Client: What surface of the target does this binder cover?

Consultant: A patch of helices, strands and loop on an HTH hxlR-type domain-containing protein from unclassified Theionarchaea. All structures and outcomes here are model predictions, untested by experiment.

Client: The target sequence is: MPKIKRELEYRFLYTLGLKGTIRILKFLKKHGKGQYKDLLELDLIVSTLNDRVRTLIKMGLISHNITLIEKREEWYTLTKKGKKVLNLVLKLEKVIKEQ

The starting minibinder, of 94 residues, is: SPNFSPEQRQFVKALKADVLNAFFNLEYMVDAHEERKGRPNREGQRLIAEKHAEAMRTYSLAAAGRMPLPEAKRQVDRIADETFDRVMAILAAS

In silico complex, binder last:
Amino acid sequence: MPKIKRELEYRFLYTLGLKGTIRILKFLKKHGKGQYKDLLELDLIVSTLNDRVRTLIKMGLISHNITLIEKREEWYTLTKKGKKVLNLVLKLEKVIKEQ
Amino acid sequence: SPNFSPEQRQFVKALKADVLNAFFNLEYMVDAHEERKGRPNREGQRLIAEKHAEAMRTYSLAAAGRMPLPEAKRQVDRIADETFDRVMAILAAS
Repeated sequence: MPKIKRELEYRFLYTLGLKGTIRILKFLKKHGKGQYKDLLELDLIVSTLNDRVRTLIKMGLISHNITLIEKREEWYTLTKKGKKVLNLVLKLEKVIKEQ
Repeated sequence: SPNFSPEQRQFVKALKADVLNAFFNLEYMVDAHEERKGRPNREGQRLIAEKHAEAMRTYSLAAAGRMPLPEAKRQVDRIADETFDRVMAILAAS
């Protein structure tokens, strides 16, 4: 696994800016929840999608839900933190794009 | 590349997504278990790799028009279900 060779002052902003991260958050906000196969429709290479999903879970922005009572139901949802973060990102985007 | 109808092309796309979805979830479950235990579960890793390859081969036959699409779906579902059960047993025993 390659080492990160450059220190970033705001690592979380870099992470949020990676391809697909905000796209996933927006999808889950719009639809309430999504299965992994729904996320495959977001025009991401599979390895990229997998990395983003794992990172978003680790950051606490989405939840991976799996039922163990009956097999094979799984879905992703935004956490309370994930909703707040997305809303702030959208506000930041709006402010930056103002003339 | 067979002459699939638009409906058949969507079926083939969905079949691939089914394989990728099932095995991402299985890998996630094993990874989470390994993190909790602080050690790799090589039996779980090997089983998942073997069955993922098997499911992808079934998908590939269907995508090439060499297996009926409903049969391919049944086989993918069976492989995923059986692998899930075996992984759960492996994790419970470790």

Binder N21, in helix 1, rests against target Y36, K37 and E74, hydrogen bonding to E74. What does N21Y do to complex formation?

Consultant: It is predicted to be disfavoured relative to the incumbent, the best design so far. No reliable pose emerges, perhaps because the ring is too bulky here.

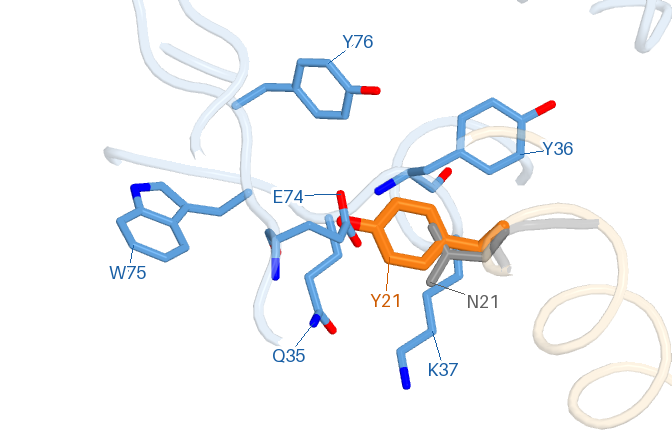
N21Y overlaid on the earlier pose, old side chain gray and new orange, with target Q35, Y36, K37, E74, W75 and Y76 in blue. These views use one predicted model apiece and draw its polar contacts as dashes; the description keeps to bonds found in a majority of the models.

Client: Binder F24 lies against target Y36, N50, V53 and R54. True or false: F24I binds less well than the incumbent?

Consultant: True, as predicted, and its placement becomes uncertain. Isoleucine is hydrophobic too, but probably cannot replace the broad aromatic face.

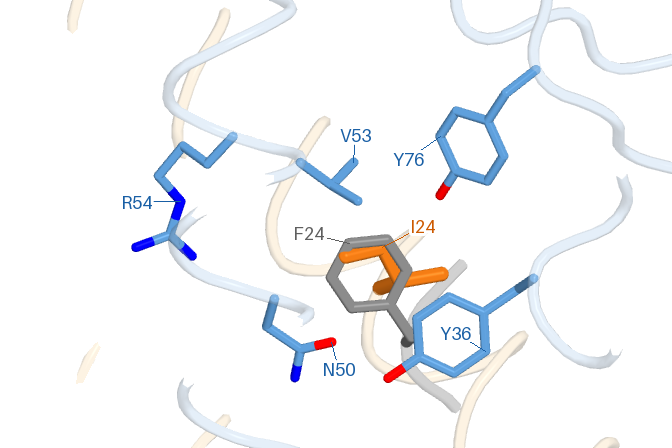
F24I with target Y36, N50, V53, R54 and Y76.

Client: Binder L20 touches target L40 and V46. Which way, if any, does L20I move binding?

Consultant: Downward in the prediction, with no dependable pose. The residues are the same size, so this hydrophobic contact may depend on where the side chain branches.

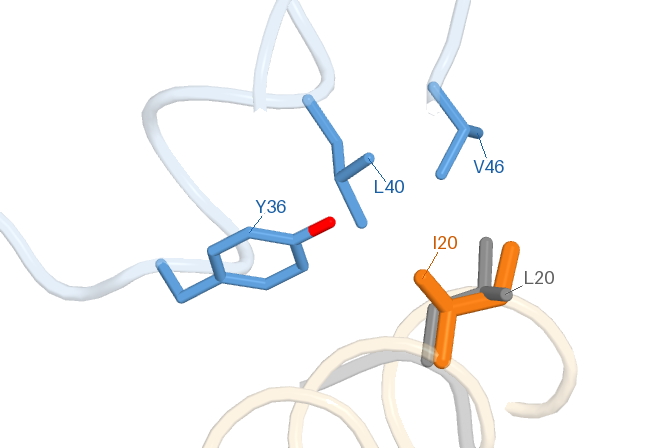
L20I overlaid on the earlier pose, with target Y36, L40 and V46.

Client: Binder D85, in helix 3, has no lasting target contact. Is D85W better, worse or a tie?

Consultant: A predicted tie, so the start remains the incumbent. Tryptophan finds no partner either. Binder N25 gains a hydrogen bond to target E74, and binder Y28 meets target R54, without evident benefit.

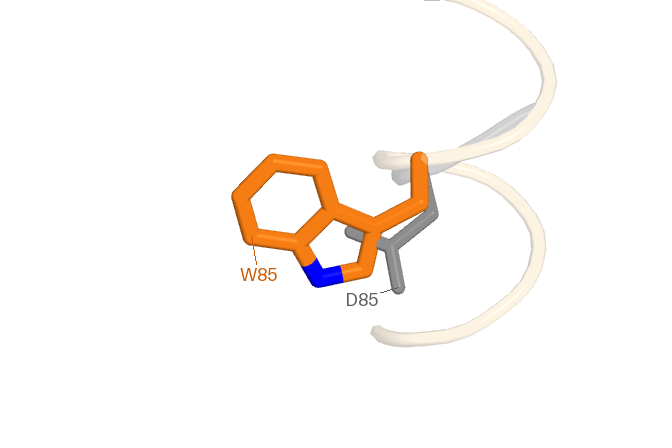
D85W, with the old binder overlaid on the new pose and no target residue near enough to draw.

Client: Binder K16, in helix 1, also lacks a steady partner. How does K16R affect complex formation?

Consultant: It is predicted to be favoured, and this candidate becomes the incumbent. Arginine only grazes target V46, which hardly explains the gain.

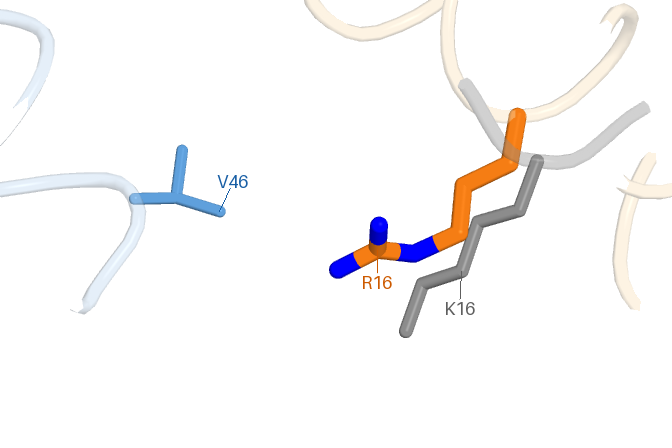
K16R with target V46.

Client: F24Q replaces the binder ring lying against target Y36, N50, V53 and R54. True or false: binding falls below the incumbent's?

Consultant: True, it is predicted to bind far less well, with no settled pose. A polar amide probably substitutes poorly for the ring's nonpolar surface.

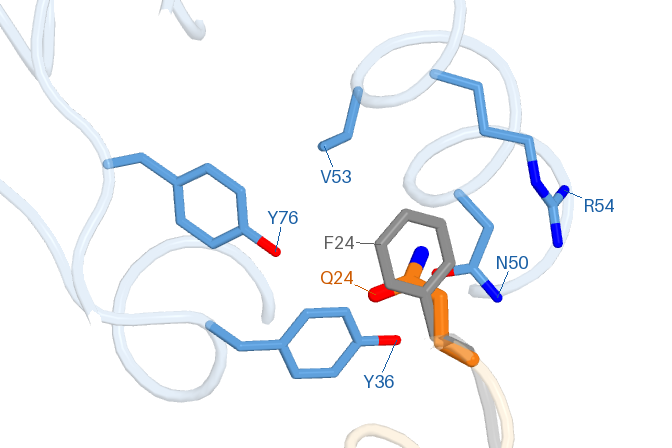
F24Q overlaid on the earlier pose, with target Y36, N50, V53, R54 and Y76.

Client: In the incumbent, binder N21 touches target Y36 and hydrogen bonds to target E74. In what direction, if any, does N21S shift binding?

Consultant: Sharply upward in the prediction, so it is carried forward. Serine keeps the Y36 contact and gives up the hydrogen bond. A smaller side chain may let helix 1 seat more comfortably, outweighing that bond.

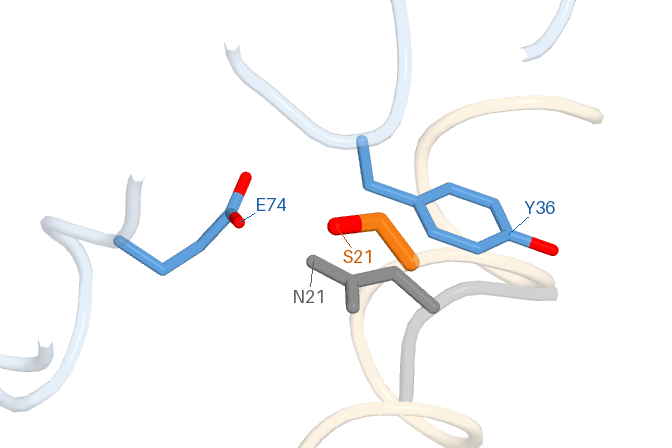
N21S with target Y36 and E74.

Client: Binder S21 now sits against target Y36. How would you tag S21K: better, worse or tie?

Consultant: Worse, by a large computed margin. The binder has no reliable placement, which suggests that lysine's long, charged chain cannot be accommodated.

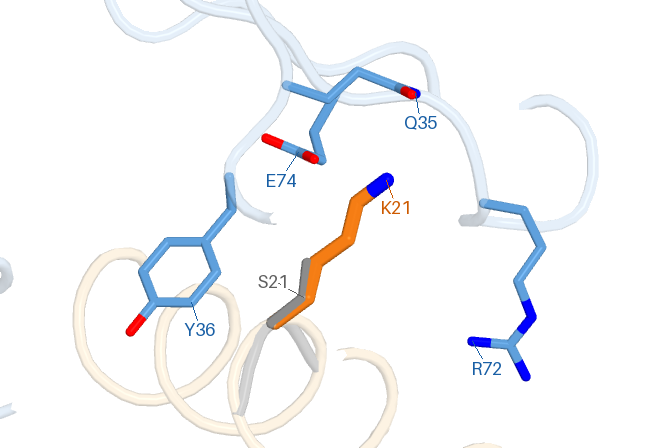
S21K overlaid on the earlier pose, with target Q35, Y36, R72 and E74.

Client: What about complex formation with F24M, at the binder's contact with target Y36, N50, V53 and R54?

Consultant: It is predicted to be strongly disfavoured, and the pose is uncertain. Methionine is sizeable and nonpolar, but flexible, so the ring's flat rigidity probably matters.

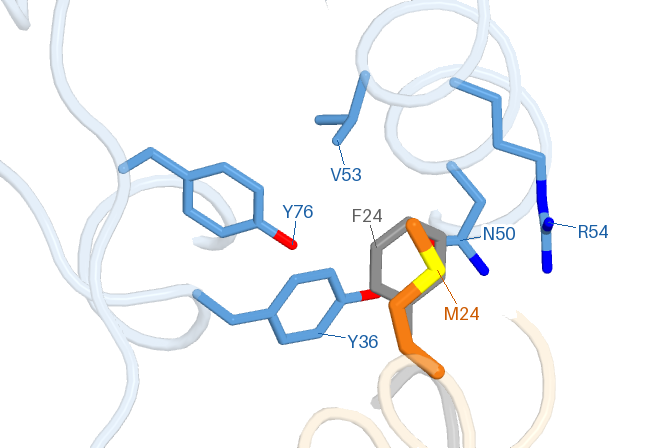
F24M with target Y36, N50, V53, R54 and Y76.

Client: S21I replaces the binder serine touching target Y36. True or false: this candidate binds less well than the incumbent?

Consultant: True, far less well by prediction, with no trustworthy pose. Isoleucine branches next to the backbone and may crowd a spot where serine fits.

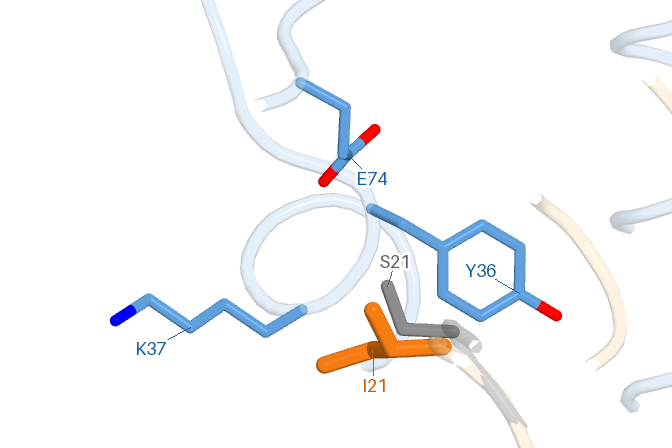
S21I with target Y36, K37 and E74.

Client: Back at binder F24, against target Y36, N50, V53 and R54, where does F24T send binding?

Consultant: Steeply downward in the model, leaving no clear bound arrangement. Threonine is small and partly polar, and likely leaves much of this patch uncovered.

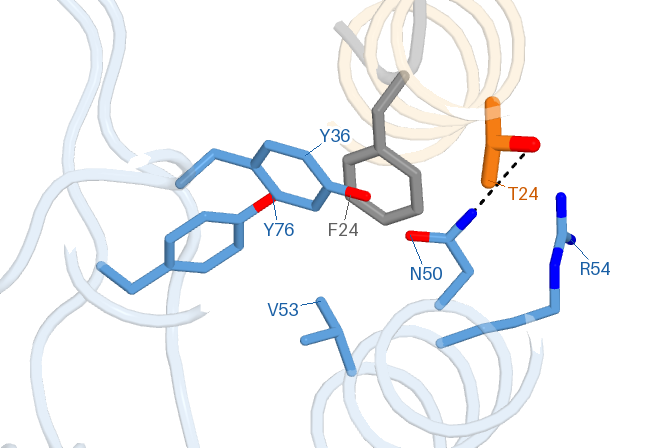
F24T with target Y36, N50, V53, R54 and Y76.

Client: Binder R16 just brushes target V46. Better, worse or tie for R16M?

Consultant: Far worse, the prediction says. Methionine makes no consistent target contact, but losing so faint a touch does not account for so large a drop.

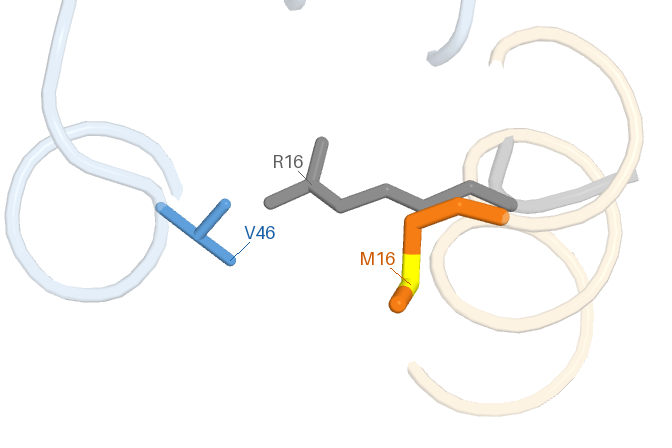
R16M with target V46.

Client: F24V puts valine where the binder ring meets target Y36, N50, V53 and R54. What is the forecast for complex formation?

Consultant: It is predicted to be strongly disfavoured. Valine keeps Y36 and N50 but loses V53 and R54, although binder N25 picks up contact with target H64. Valine seems too short to span the patch.

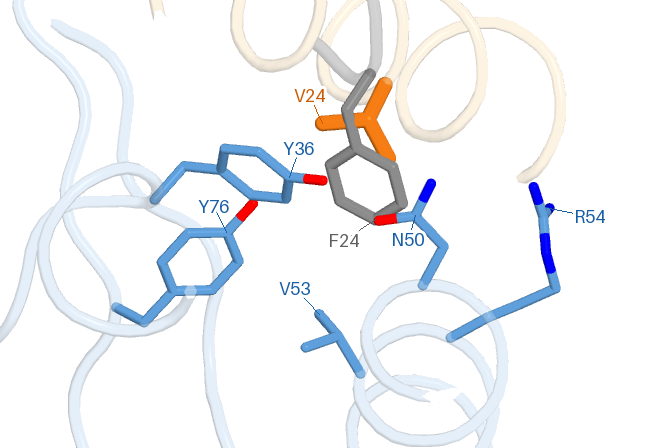
F24V with target Y36, N50, V53, R54 and Y76.

Client: Binder Y28, a helical turn along, currently contacts target I57, H64 and I66. True or false: Y28L weakens binding?

Consultant: False; it is predicted to bind better and becomes the incumbent. Leucine keeps I57 and H64 and trades I66 for target Y76, while binder N25 settles against H64. A compact, nonpolar side chain may fit better where the target's helix and strands meet.

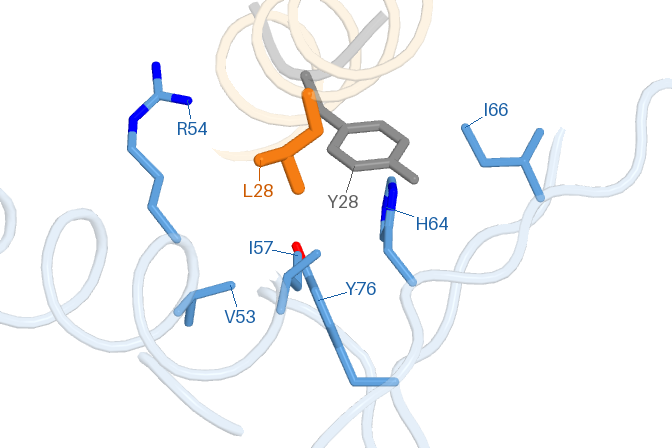
Y28L with target V53, R54, I57, H64, I66 and Y76.

Client: Binder K13, in helix 1, forms a salt bridge with target E41. Does K13H move binding either way?

Consultant: Predicted binding stays about level, and K13 is kept. Histidine hydrogen bonds to E41, so one polar interaction apparently stands in for another.

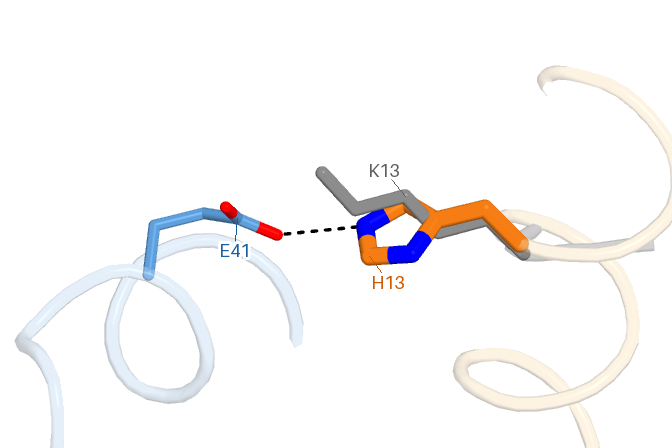
K13H with target E41.

Client: Binder M29, also in helix 1, leans on target I66. Is M29R better, worse or a tie?

Consultant: Better, as computed, and the replacement is kept. Arginine retains I66, adds target H64 and forms a salt bridge with target E74. Its long stem probably preserves the packing while its tip pairs with the acid. Elsewhere, binder N25 gains a hydrogen bond to target Y76, and binder F84 reaches I66.

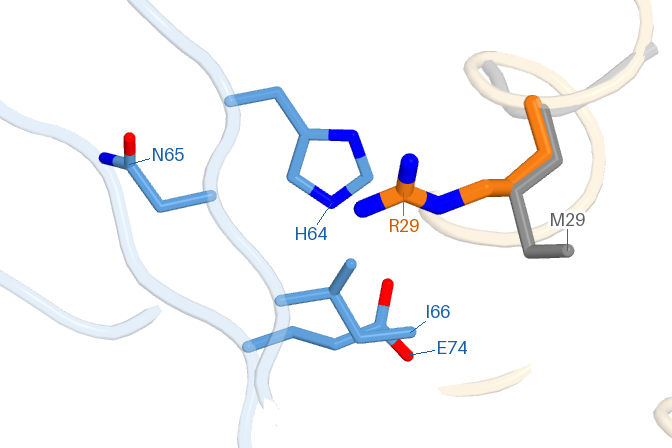
M29R with target H64, N65, I66 and E74.

Client: Binder R16 still only skims target V46. What does R16I mean for complex formation?

Consultant: It is predicted to be about unaffected, so R16 stays. Isoleucine has no persistent target contact. Neither does methionine, which fares far worse in an earlier incumbent, so contacts and charge alone do not explain this position.

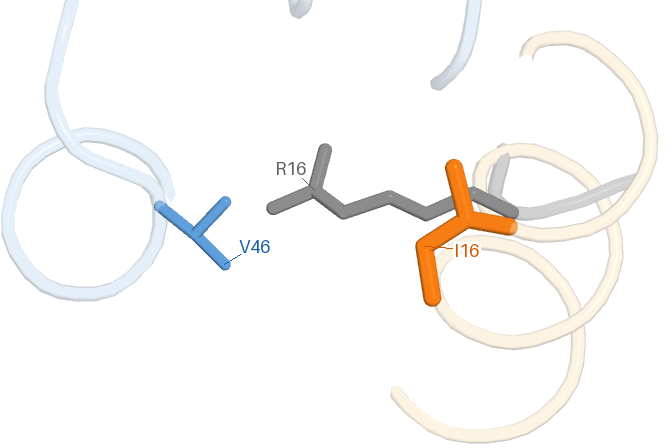
R16I with target V46.

Client: Which candidate ranks highest overall?

Consultant: The one carrying K16R, N21S, Y28L and M29R. It has a confidently modelled interface and is predicted to bind far better than the start.

Its sequence is: SPNFSPEQRQFVKALRADVLSAFFNLELRVDAHEERKGRPNREGQRLIAEKHAEAMRTYSLAAAGRMPLPEAKRQVDRIADETFDRVMAILAAS

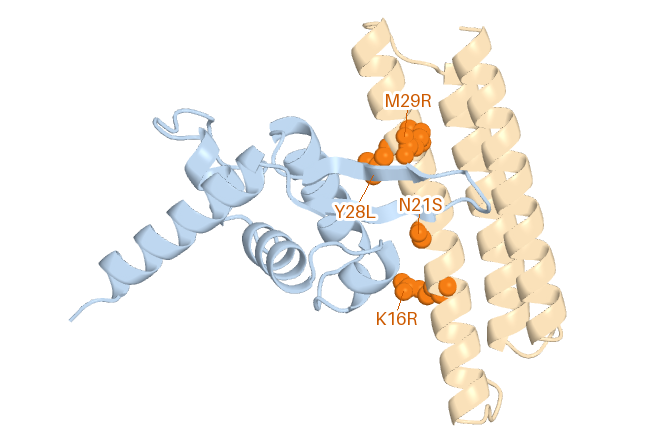
The final complex, target pale blue and binder pale orange, with side chains that differ from the start as orange spheres.

Client: So what does this target want from a binder?

Consultant: The predictions favour an interface carried mainly by helix 1, with phenylalanine at binder position 24 spanning target Y36, N50, V53 and R54. Leucines suit both flanks: position 20 against target Y36, L40 and V46, and position 28 against target I57, H64 and Y76. Position 21 does best with a small serine, and position 29 with an arginine that reaches target E74.

Polar contacts surround this core. Lysine or histidine at binder position 13 serves target E41. In the final model, binder N25 hydrogen bonds to target H64 and Y76, and binder E27 and D31 pair with target R54. From helix 3, binder D81 pairs with target R72, while binder F84 covers target I66, L68 and R72. No replacement probes those five binder residues, so their importance is uncertain.

The predictions argue against anything larger than serine at 21, giving up the ring at 24, and isoleucine at 20. At 16 they favour arginine over lysine or methionine, with isoleucine doing about as well as arginine, for reasons that remain unclear.